Designing a minibinder against phosphopantetheine adenylyltransferase

The target is bacterial phosphopantetheine adenylyltransferase, an enzyme of coenzyme A biosynthesis.

Target sequence: MHQAICAGSFDPPTDGHINIVSRGLKMFDKVIVAVAMNTSKDTLFTVHERVEMLREIFADYQNVEIDAFEGLLVEYAKKRGVHTILRGLRTIGDYDYESQMALANKTLDPDIEFLYMMTEGKYAHISSSVIKEVIRFGGSGCGMIHPLVARRLKEKLLRKGS

Starting binder, 93 residues: SKPMRELVKYLVSVEESDPKEVKANAKKRKEELLNLAGQIDDPNDILIFLSILAFQVEDKEIEKEVKAVSKEKISSEEKKKKLIKLLDKLLNN

Predicted complex (target, then binder):
Amino acid sequence: MHQAICAGSFDPPTDGHINIVSRGLKMFDKVIVAVAMNTSKDTLFTVHERVEMLREIFADYQNVEIDAFEGLLVEYAKKRGVHTILRGLRTIGDYDYESQMALANKTLDPDIEFLYMMTEGKYAHISSSVIKEVIRFGGSGCGMIHPLVARRLKEKLLRKGS
Amino acid sequence: SKPMRELVKYLVSVEESDPKEVKANAKKRKEELLNLAGQIDDPNDILIFLSILAFQVEDKEIEKEVKAVSKEKISSEEKKKKLIKLLDKLLNN
Repeated sequence: MHQAICAGSFDPPTDGHINIVSRGLKMFDKVIVAVAMNTSKDTLFTVHERVEMLREIFADYQNVEIDAFEGLLVEYAKKRGVHTILRGLRTIGDYDYESQMALANKTLDPDIEFLYMMTEGKYAHISSSVIKEVIRFGGSGCGMIHPLVARRLKEKLLRKGS
Repeated sequence: SKPMRELVKYLVSVEESDPKEVKANAKKRKEELLNLAGQIDDPNDILIFLSILAFQVEDKEIEKEVKAVSKEKISSEEKKKKLIKLLDKLLNN
């Protein structure tokens, strides 16, 4: 069985994330979508909320597992017996950063491989800040986030007295 | 190595944070970060760490200087010394 881990904050999950996972399933028998439990930065959604959104998004997928992990990604991958990390790239600047982070992780575990997929053009503009702005101004988020994510995001952002 | 593991943990802890907040955090932990970098034997590991941190804090001058050091034909000891000086410079800017 060939497996890959797609790790990230997923705060919130986006259509770009869904696209990368879906394309990963053309190359791998199983993709683990792993929510990073990074306690040192503020997130809009709790880990539980992010995991639940991902489980709903991928409910009809047979070969997607949703998980959460603490600590270093390469240590998590080793525990899972998975040797491939799948990530998306949006820009050339992302490539410089991502390649250096991949090198950093390989110094810790040389058996881990990073596989990068270029983000499709229609998802290249999707970011957490853009999505939040669209929702704050009454946009639906269509084409950027799943409808259930848009609903949850409205609850978090608009109920603060917009 | 253990020092490199701690430096990577640090980079992960500030990932996706605002550059000004990363800069302030790194300056607050200056002595810890310099001590860990000093324990690293392979200057290429220090290079990797410094490249990422300079990018995260958006210090374009340090980014250029690190890239220049990576291309120099100098001893590992000399490369490490230069990279530690650049890290110190980054944390004092």

The site on the target combines a largely nonpolar helix face, including Tyr97, Met101, Ala104 and Leu108, with the region around Leu72 and a polar loop from Asn38 to Lys41. The binder meets it mainly through its first and third helices.

All structures and binding outcomes here are computer predictions, with nothing measured. Each step makes replacements in the incumbent, the best binder so far, and is compared with it.

1. Q: What happens with alanine in place of Val8, which sits in the first helix against the target's Ala104 and Leu108? A: The predicted loss is large, and the incumbent stays. The variant cannot be placed on the target with confidence. Alanine is probably too small to fill this nonpolar spot.

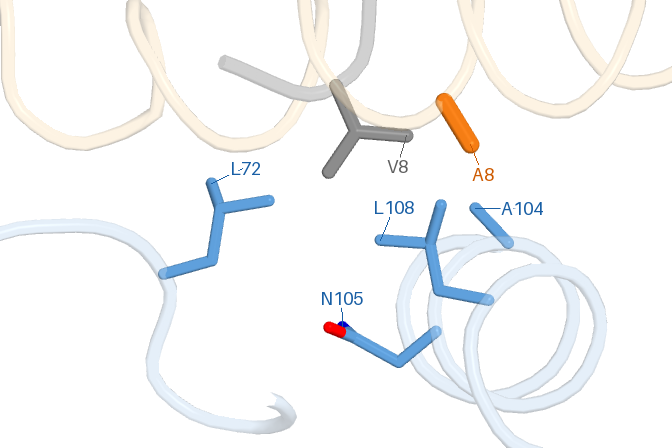
Alanine (new, orange) in place of Val8 (old, gray), with target Leu72, Ala104, Asn105 and Leu108 in blue. Here and below, any dashes link polar atoms that lie close in one sampled model; a bond that most other predictions lack is treated as absent in the text.

2. Q: In the first helix, Met4 touches target Ala104, while Arg5 lies on target Leu72 and forms a salt bridge with Glu75. What about histidine in place of Met4 and lysine in place of Arg5? A: The pair comes out behind in the prediction and is dropped. No reliable binding arrangement emerges, so contacts cannot show which replacement is responsible.

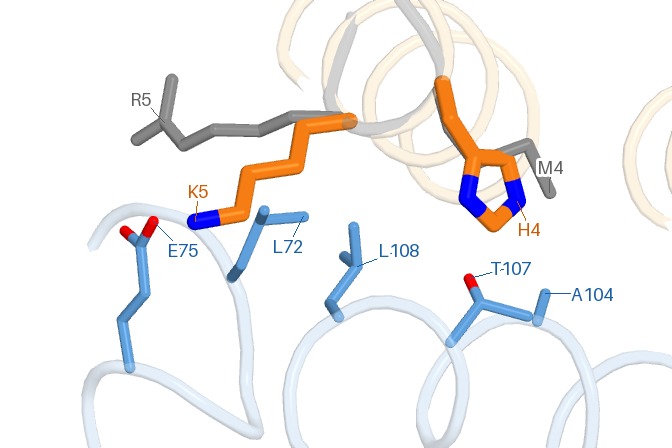
Histidine in place of Met4 and lysine in place of Arg5, overlaid on the earlier pose near target Leu72, Glu75 and Ala104.

3. Q: Val12 in the first helix hydrogen-bonds through its backbone to target Asn38, and Ile52 in the third rests on target Tyr97, Gln100 and Met101. How do glutamine in place of Val12 and valine in place of Ile52 fare? A: They bring a large predicted gain, and both are kept. Gln12 hydrogen-bonds to the target backbone at Gly71 and Leu73 and lies against Leu72, while Val52 retains isoleucine's partners. Binder Met4 also gains target Thr107 and Leu108, and the backbone of binder Ser13 bonds to target Thr39. An amide reaching exposed backbone is a plausible cause, though neither replacement is tested alone.

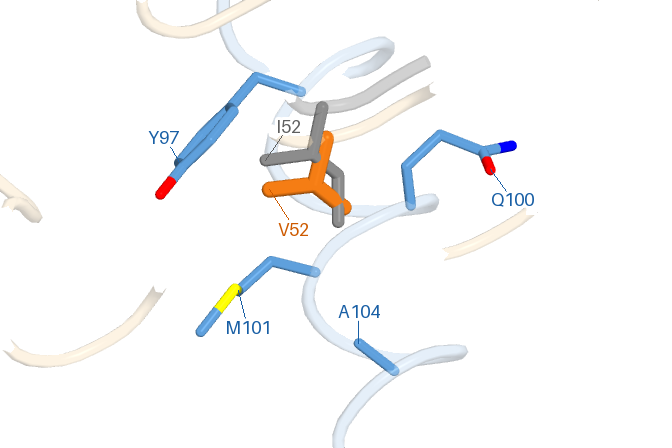
Valine in place of Ile52, with target Tyr97, Gln100, Met101 and Ala104.

4. Q: What comes of methionine in place of Phe55, a third-helix residue now lying against target Asp96, Tyr97 and Gln100? A: Predicted affinity is higher, making this the incumbent. Met55 touches the same residues, so its flexible chain may simply fit them better than a rigid ring.

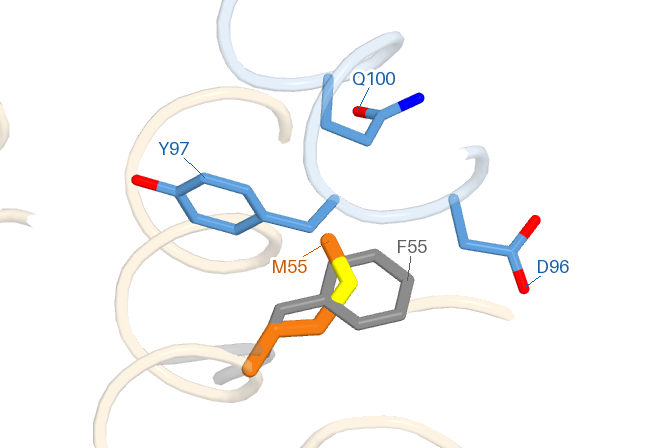
Methionine in place of Phe55, beside target Asp96, Tyr97 and Gln100.

5. Q: In the first helix, Lys9 leans on target Leu72 and Val14 has no lasting contact. What about phenylalanine in place of Lys9 and asparagine in place of Val14? A: This variant comes out ahead in the prediction, and both replacements carry forward. Phe9 covers target Asn38, Gly71 and Leu72, and Asn14 hydrogen-bonds to target Ser40. Binder Val8 picks up target Asn105, and binder Glu16 forms a salt bridge with target Lys41. Binder Glu15 loses its contacts with target Arg87, Tyr97 and the like-charged Glu98. The broader packing, the new hydrogen bond or both may account for the gain.

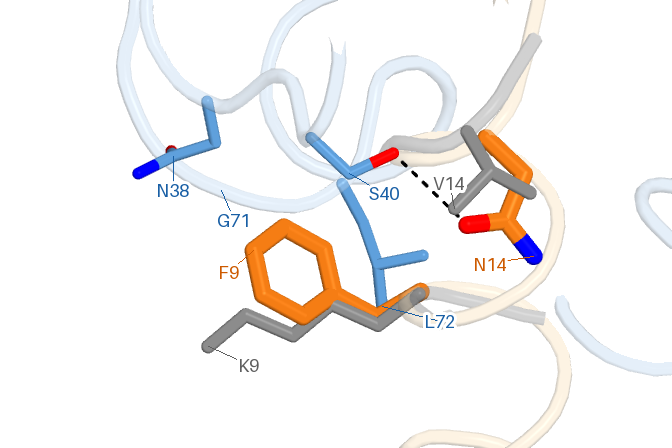
Phenylalanine in place of Lys9 and asparagine in place of Val14, with target Asn38, Ser40, Gly71 and Leu72.

6. Q: How does leucine do in place of Met55, which contacts target Asp96, Tyr97 and Gln100? A: The prediction is about level, so Met55 stays. Leucine keeps Tyr97 and Gln100 but misses Asp96, suggesting that this contact matters little.

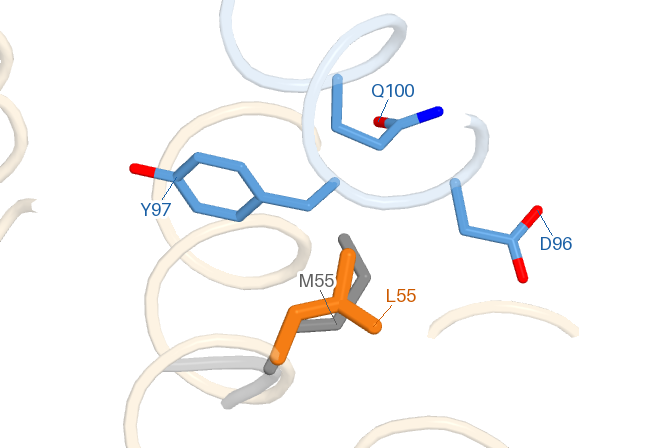
Leucine in place of Met55, beside target Asp96, Tyr97 and Gln100.

7. Q: What about phenylalanine in place of Ser1, at the binder's tip, which only grazes target Leu108? A: Predicted affinity is essentially unchanged, and the incumbent stands. The ring finds no steady partner, perhaps because the chain end does not hold it in position.

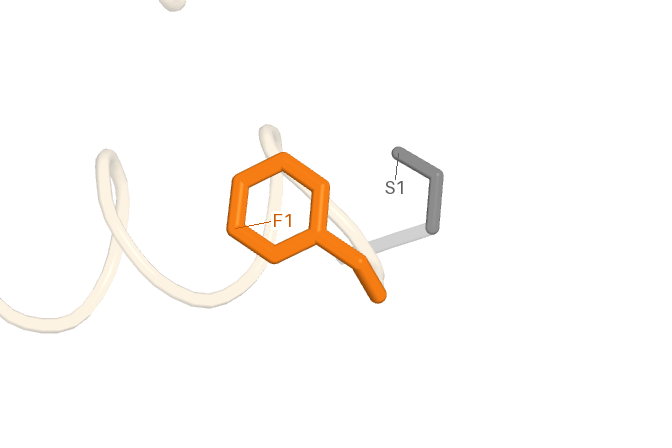
Phenylalanine in place of Ser1, with the old binder overlaid on the new pose and no target residue near enough to draw.

8. Q: Gln12 bonds to the target backbone at Gly71 and Leu73, and Asn14 to target Ser40. What follows from methionine in place of Gln12 and glutamine in place of Asn14? A: The result is a predicted loss, and neither is kept. Met12 touches target Leu72, Leu73 and Met101 without those hydrogen bonds, Gln14 has no stable contact, and binder Val8 loses target Asn105. Nonpolar packing apparently does not make up for the missing bonds, though the two effects cannot be separated.

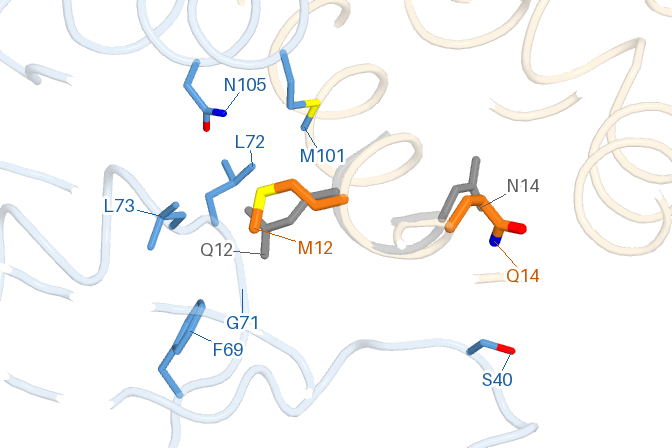
Methionine in place of Gln12 and glutamine in place of Asn14, near target Ser40, Gly71, Leu72, Leu73 and Met101.

9. Q: Glu15, in a binder loop, brushes target Thr39, Lys41, Arg87, Tyr97 and Met101, while Val52 sits on target Tyr97, Gln100 and Met101. What about lysine in place of Glu15 and leucine in place of Val52? A: Predicted affinity is lower, and the incumbent remains. Lys15 forms a salt bridge with target Glu98 but approaches the positive Arg87. Leu52 keeps valine's partners, and binder Val8 loses target Asn105. Charge repulsion or leucine's different shape could be responsible.

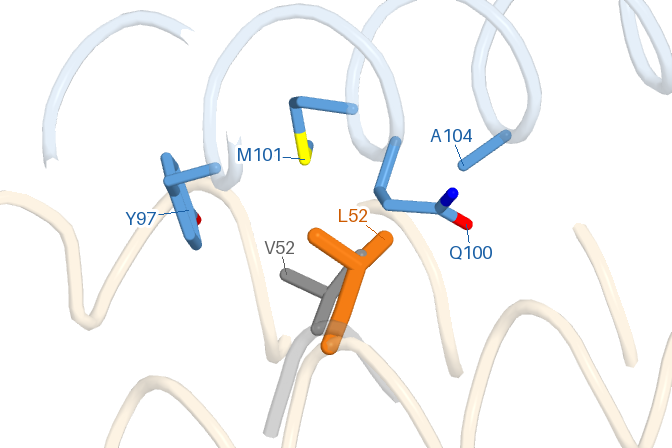
Leucine in place of Val52, with target Tyr97, Gln100, Met101 and Ala104.

10. Q: Starting from those same contacts, how do aspartate in place of Glu15 and alanine in place of Val52 fare? A: They roughly tie with the incumbent in the prediction and are not adopted. Asp15 forms a salt bridge with target Arg87 and a hydrogen bond with Tyr97, but lies near the negative Glu98. Ala52 only skims valine's partners, and binder Glu16 bonds to the backbone of target Ser9. Either the changes offset each other or position 52 needs little bulk.

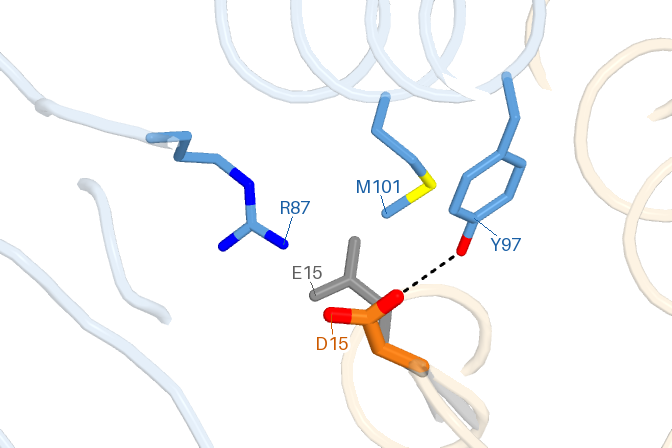
Aspartate in place of Glu15, with target Arg87, Tyr97 and Met101.

11. Q: Phe9 covers target Asn38, Gly71 and Leu72, and Ile48 in the third helix meets target Leu103 and Ala104. What happens with methionine in place of Phe9 and glycine in place of Ile48? A: The variant comes out behind in the prediction and is set aside. Met9 keeps the ring's partners, but Gly48 merely grazes target Gln100. Binder Met4 and Val8 lose target Thr107 and Asn105, respectively. Glycine, which removes packing and tends to weaken helices, is the likelier cause, although it is not tested alone.

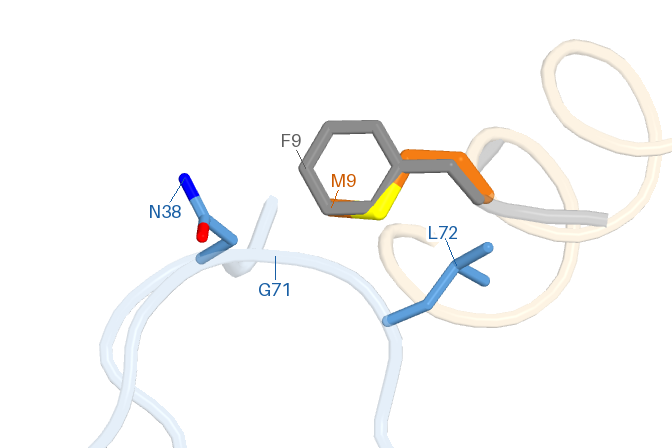
Methionine in place of Phe9, beside target Asn38, Gly71 and Leu72.

12. Q: Arg5 touches target Leu72 and pairs with Glu75, while Ser17, in a binder loop, hydrogen-bonds to target Ser40 and the Lys41 backbone. What about glutamate in place of Arg5 and glycine in place of Ser17? A: The prediction hardly moves, and the incumbent stays. Glu5 lies on target Leu72 and Leu108, near the like-charged Glu75. Gly17 scarcely reaches Lys41, and binder Asp45 gains target Thr107. The lost polar bonds may be worth little, or the new packing may compensate.

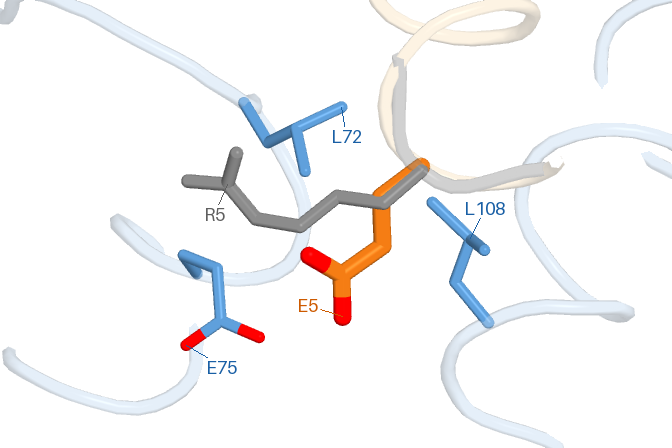
Glutamate in place of Arg5, with target Leu72, Glu75 and Leu108.

13. Q: How does proline do in place of Phe9, whose ring spans target Asn38, Gly71 and Leu72? A: Predicted affinity is far lower, so Phe9 stays. Pro9 reaches only Leu72, and binder Met4, Arg5 and Ser13 lose contacts with target Leu108, Leu72 and Ser40, respectively. Proline lacks the backbone hydrogen that a helix relies on, so it probably distorts the first helix.

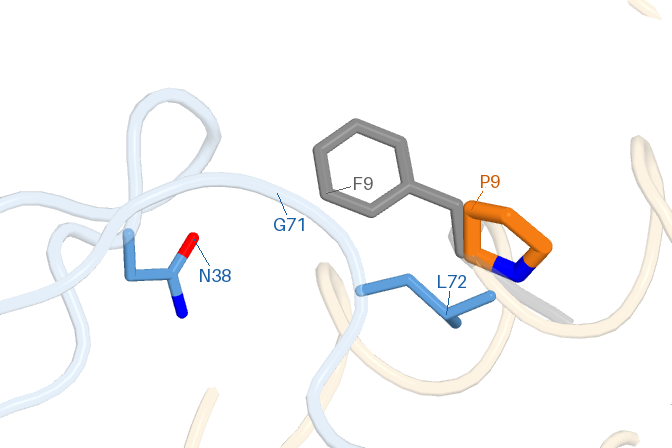
Proline in place of Phe9, beside target Asn38, Gly71 and Leu72.

14. Q: Val8 nestles among target Leu72, Ala104, Asn105 and Leu108, and Val52 against target Tyr97, Gln100 and Met101. What comes of tyrosine in place of Val8 and leucine in place of Val52? A: A large predicted loss leaves the incumbent in place. Tyr8 retains only Ala104 and Leu108, while Leu52 keeps valine's partners. Binder Glu15, Glu16 and Ser51 gain polar bonds, but binder Met4 loses target Thr107 and Leu108, and binder Ile48 loses target Leu103. The bulky tyrosine may wedge the surfaces apart, and leucine may contribute too.

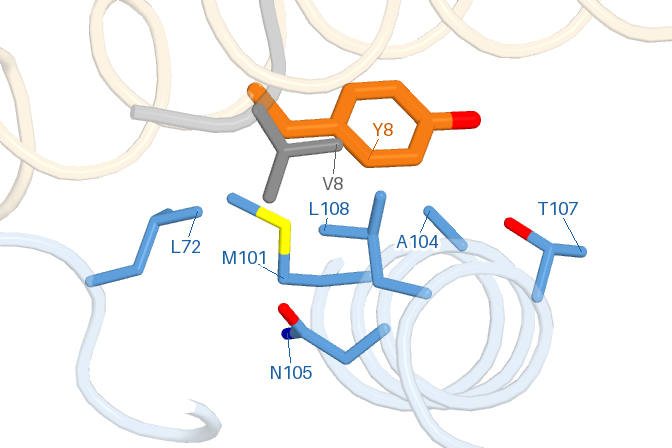
Tyrosine in place of Val8, among target Leu72, Ala104, Asn105 and Leu108.

15. Q: What about aspartate alone in place of Glu15, which lightly touches target Arg87, Tyr97 and their neighbours? A: The prediction is about even, and Glu15 stays. Asp15 again bonds to Arg87 and Tyr97, with repulsion from target Glu98 possibly cancelling the benefit. Comparison with step 10 suggests that alanine at binder position 52 costs little, at least alongside Asp15.

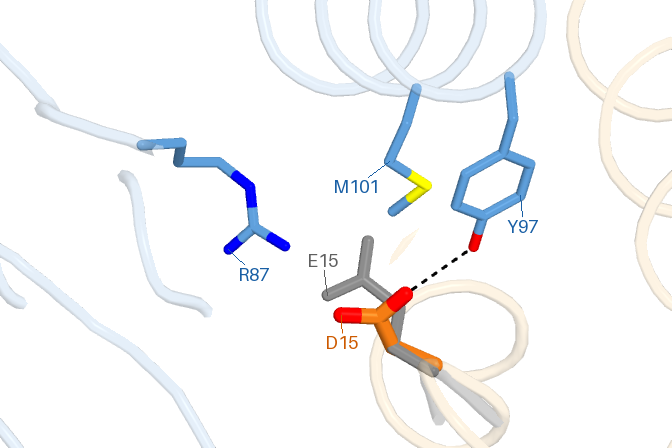
Aspartate in place of Glu15, near target Arg87, Tyr97 and Met101.

The best design overall is the incumbent from step 5, which carries Phe9, Gln12, Asn14, Val52 and Met55. It comes out far ahead of the start in the prediction, with a confidently modelled interface.

Final binder: SKPMRELVFYLQSNEESDPKEVKANAKKRKEELLNLAGQIDDPNDILIFLSVLAMQVEDKEIEKEVKAVSKEKISSEEKKKKLIKLLDKLLNN

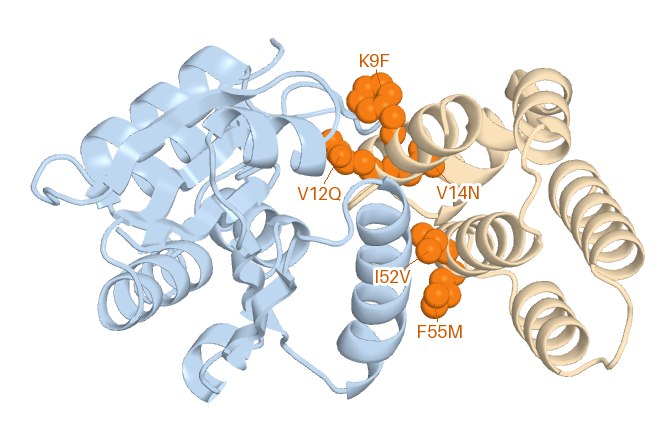
The whole final complex, with the target pale blue, the binder pale orange and side chains that differ from the start as orange spheres.

The predictions favor a binder that combines closely fitted nonpolar packing with hydrogen bonds to the target's loops. On the first helix, they favor a medium-sized valine at position 8 against target Ala104 and Leu108, supported by binder Met4 and Leu11. They also favor glutamine at 12 reaching the target backbone at Gly71 and Leu73, phenylalanine at 9 over target Leu72, and asparagine at 14 beside target Ser40, though each of these arrives in a paired replacement.

On the third helix, the favored design has isoleucine at 48 against target Leu103 and Ala104, a compact nonpolar residue at 52, and methionine or leucine at 55 over target Tyr97 and Gln100, with binder Gln56 hydrogen-bonding to Tyr97. Binder positions 1, 5 and 17 appear more tolerant, and either acidic residue serves at 15.

The predictions argue most clearly against alanine at 8 and proline at 9. Paired replacements also caution against tyrosine at 8, glycine at 48, lysine at 15, leucine at 52, histidine at 4 with lysine at 5, and giving up the hydrogen bonds at 12 and 14.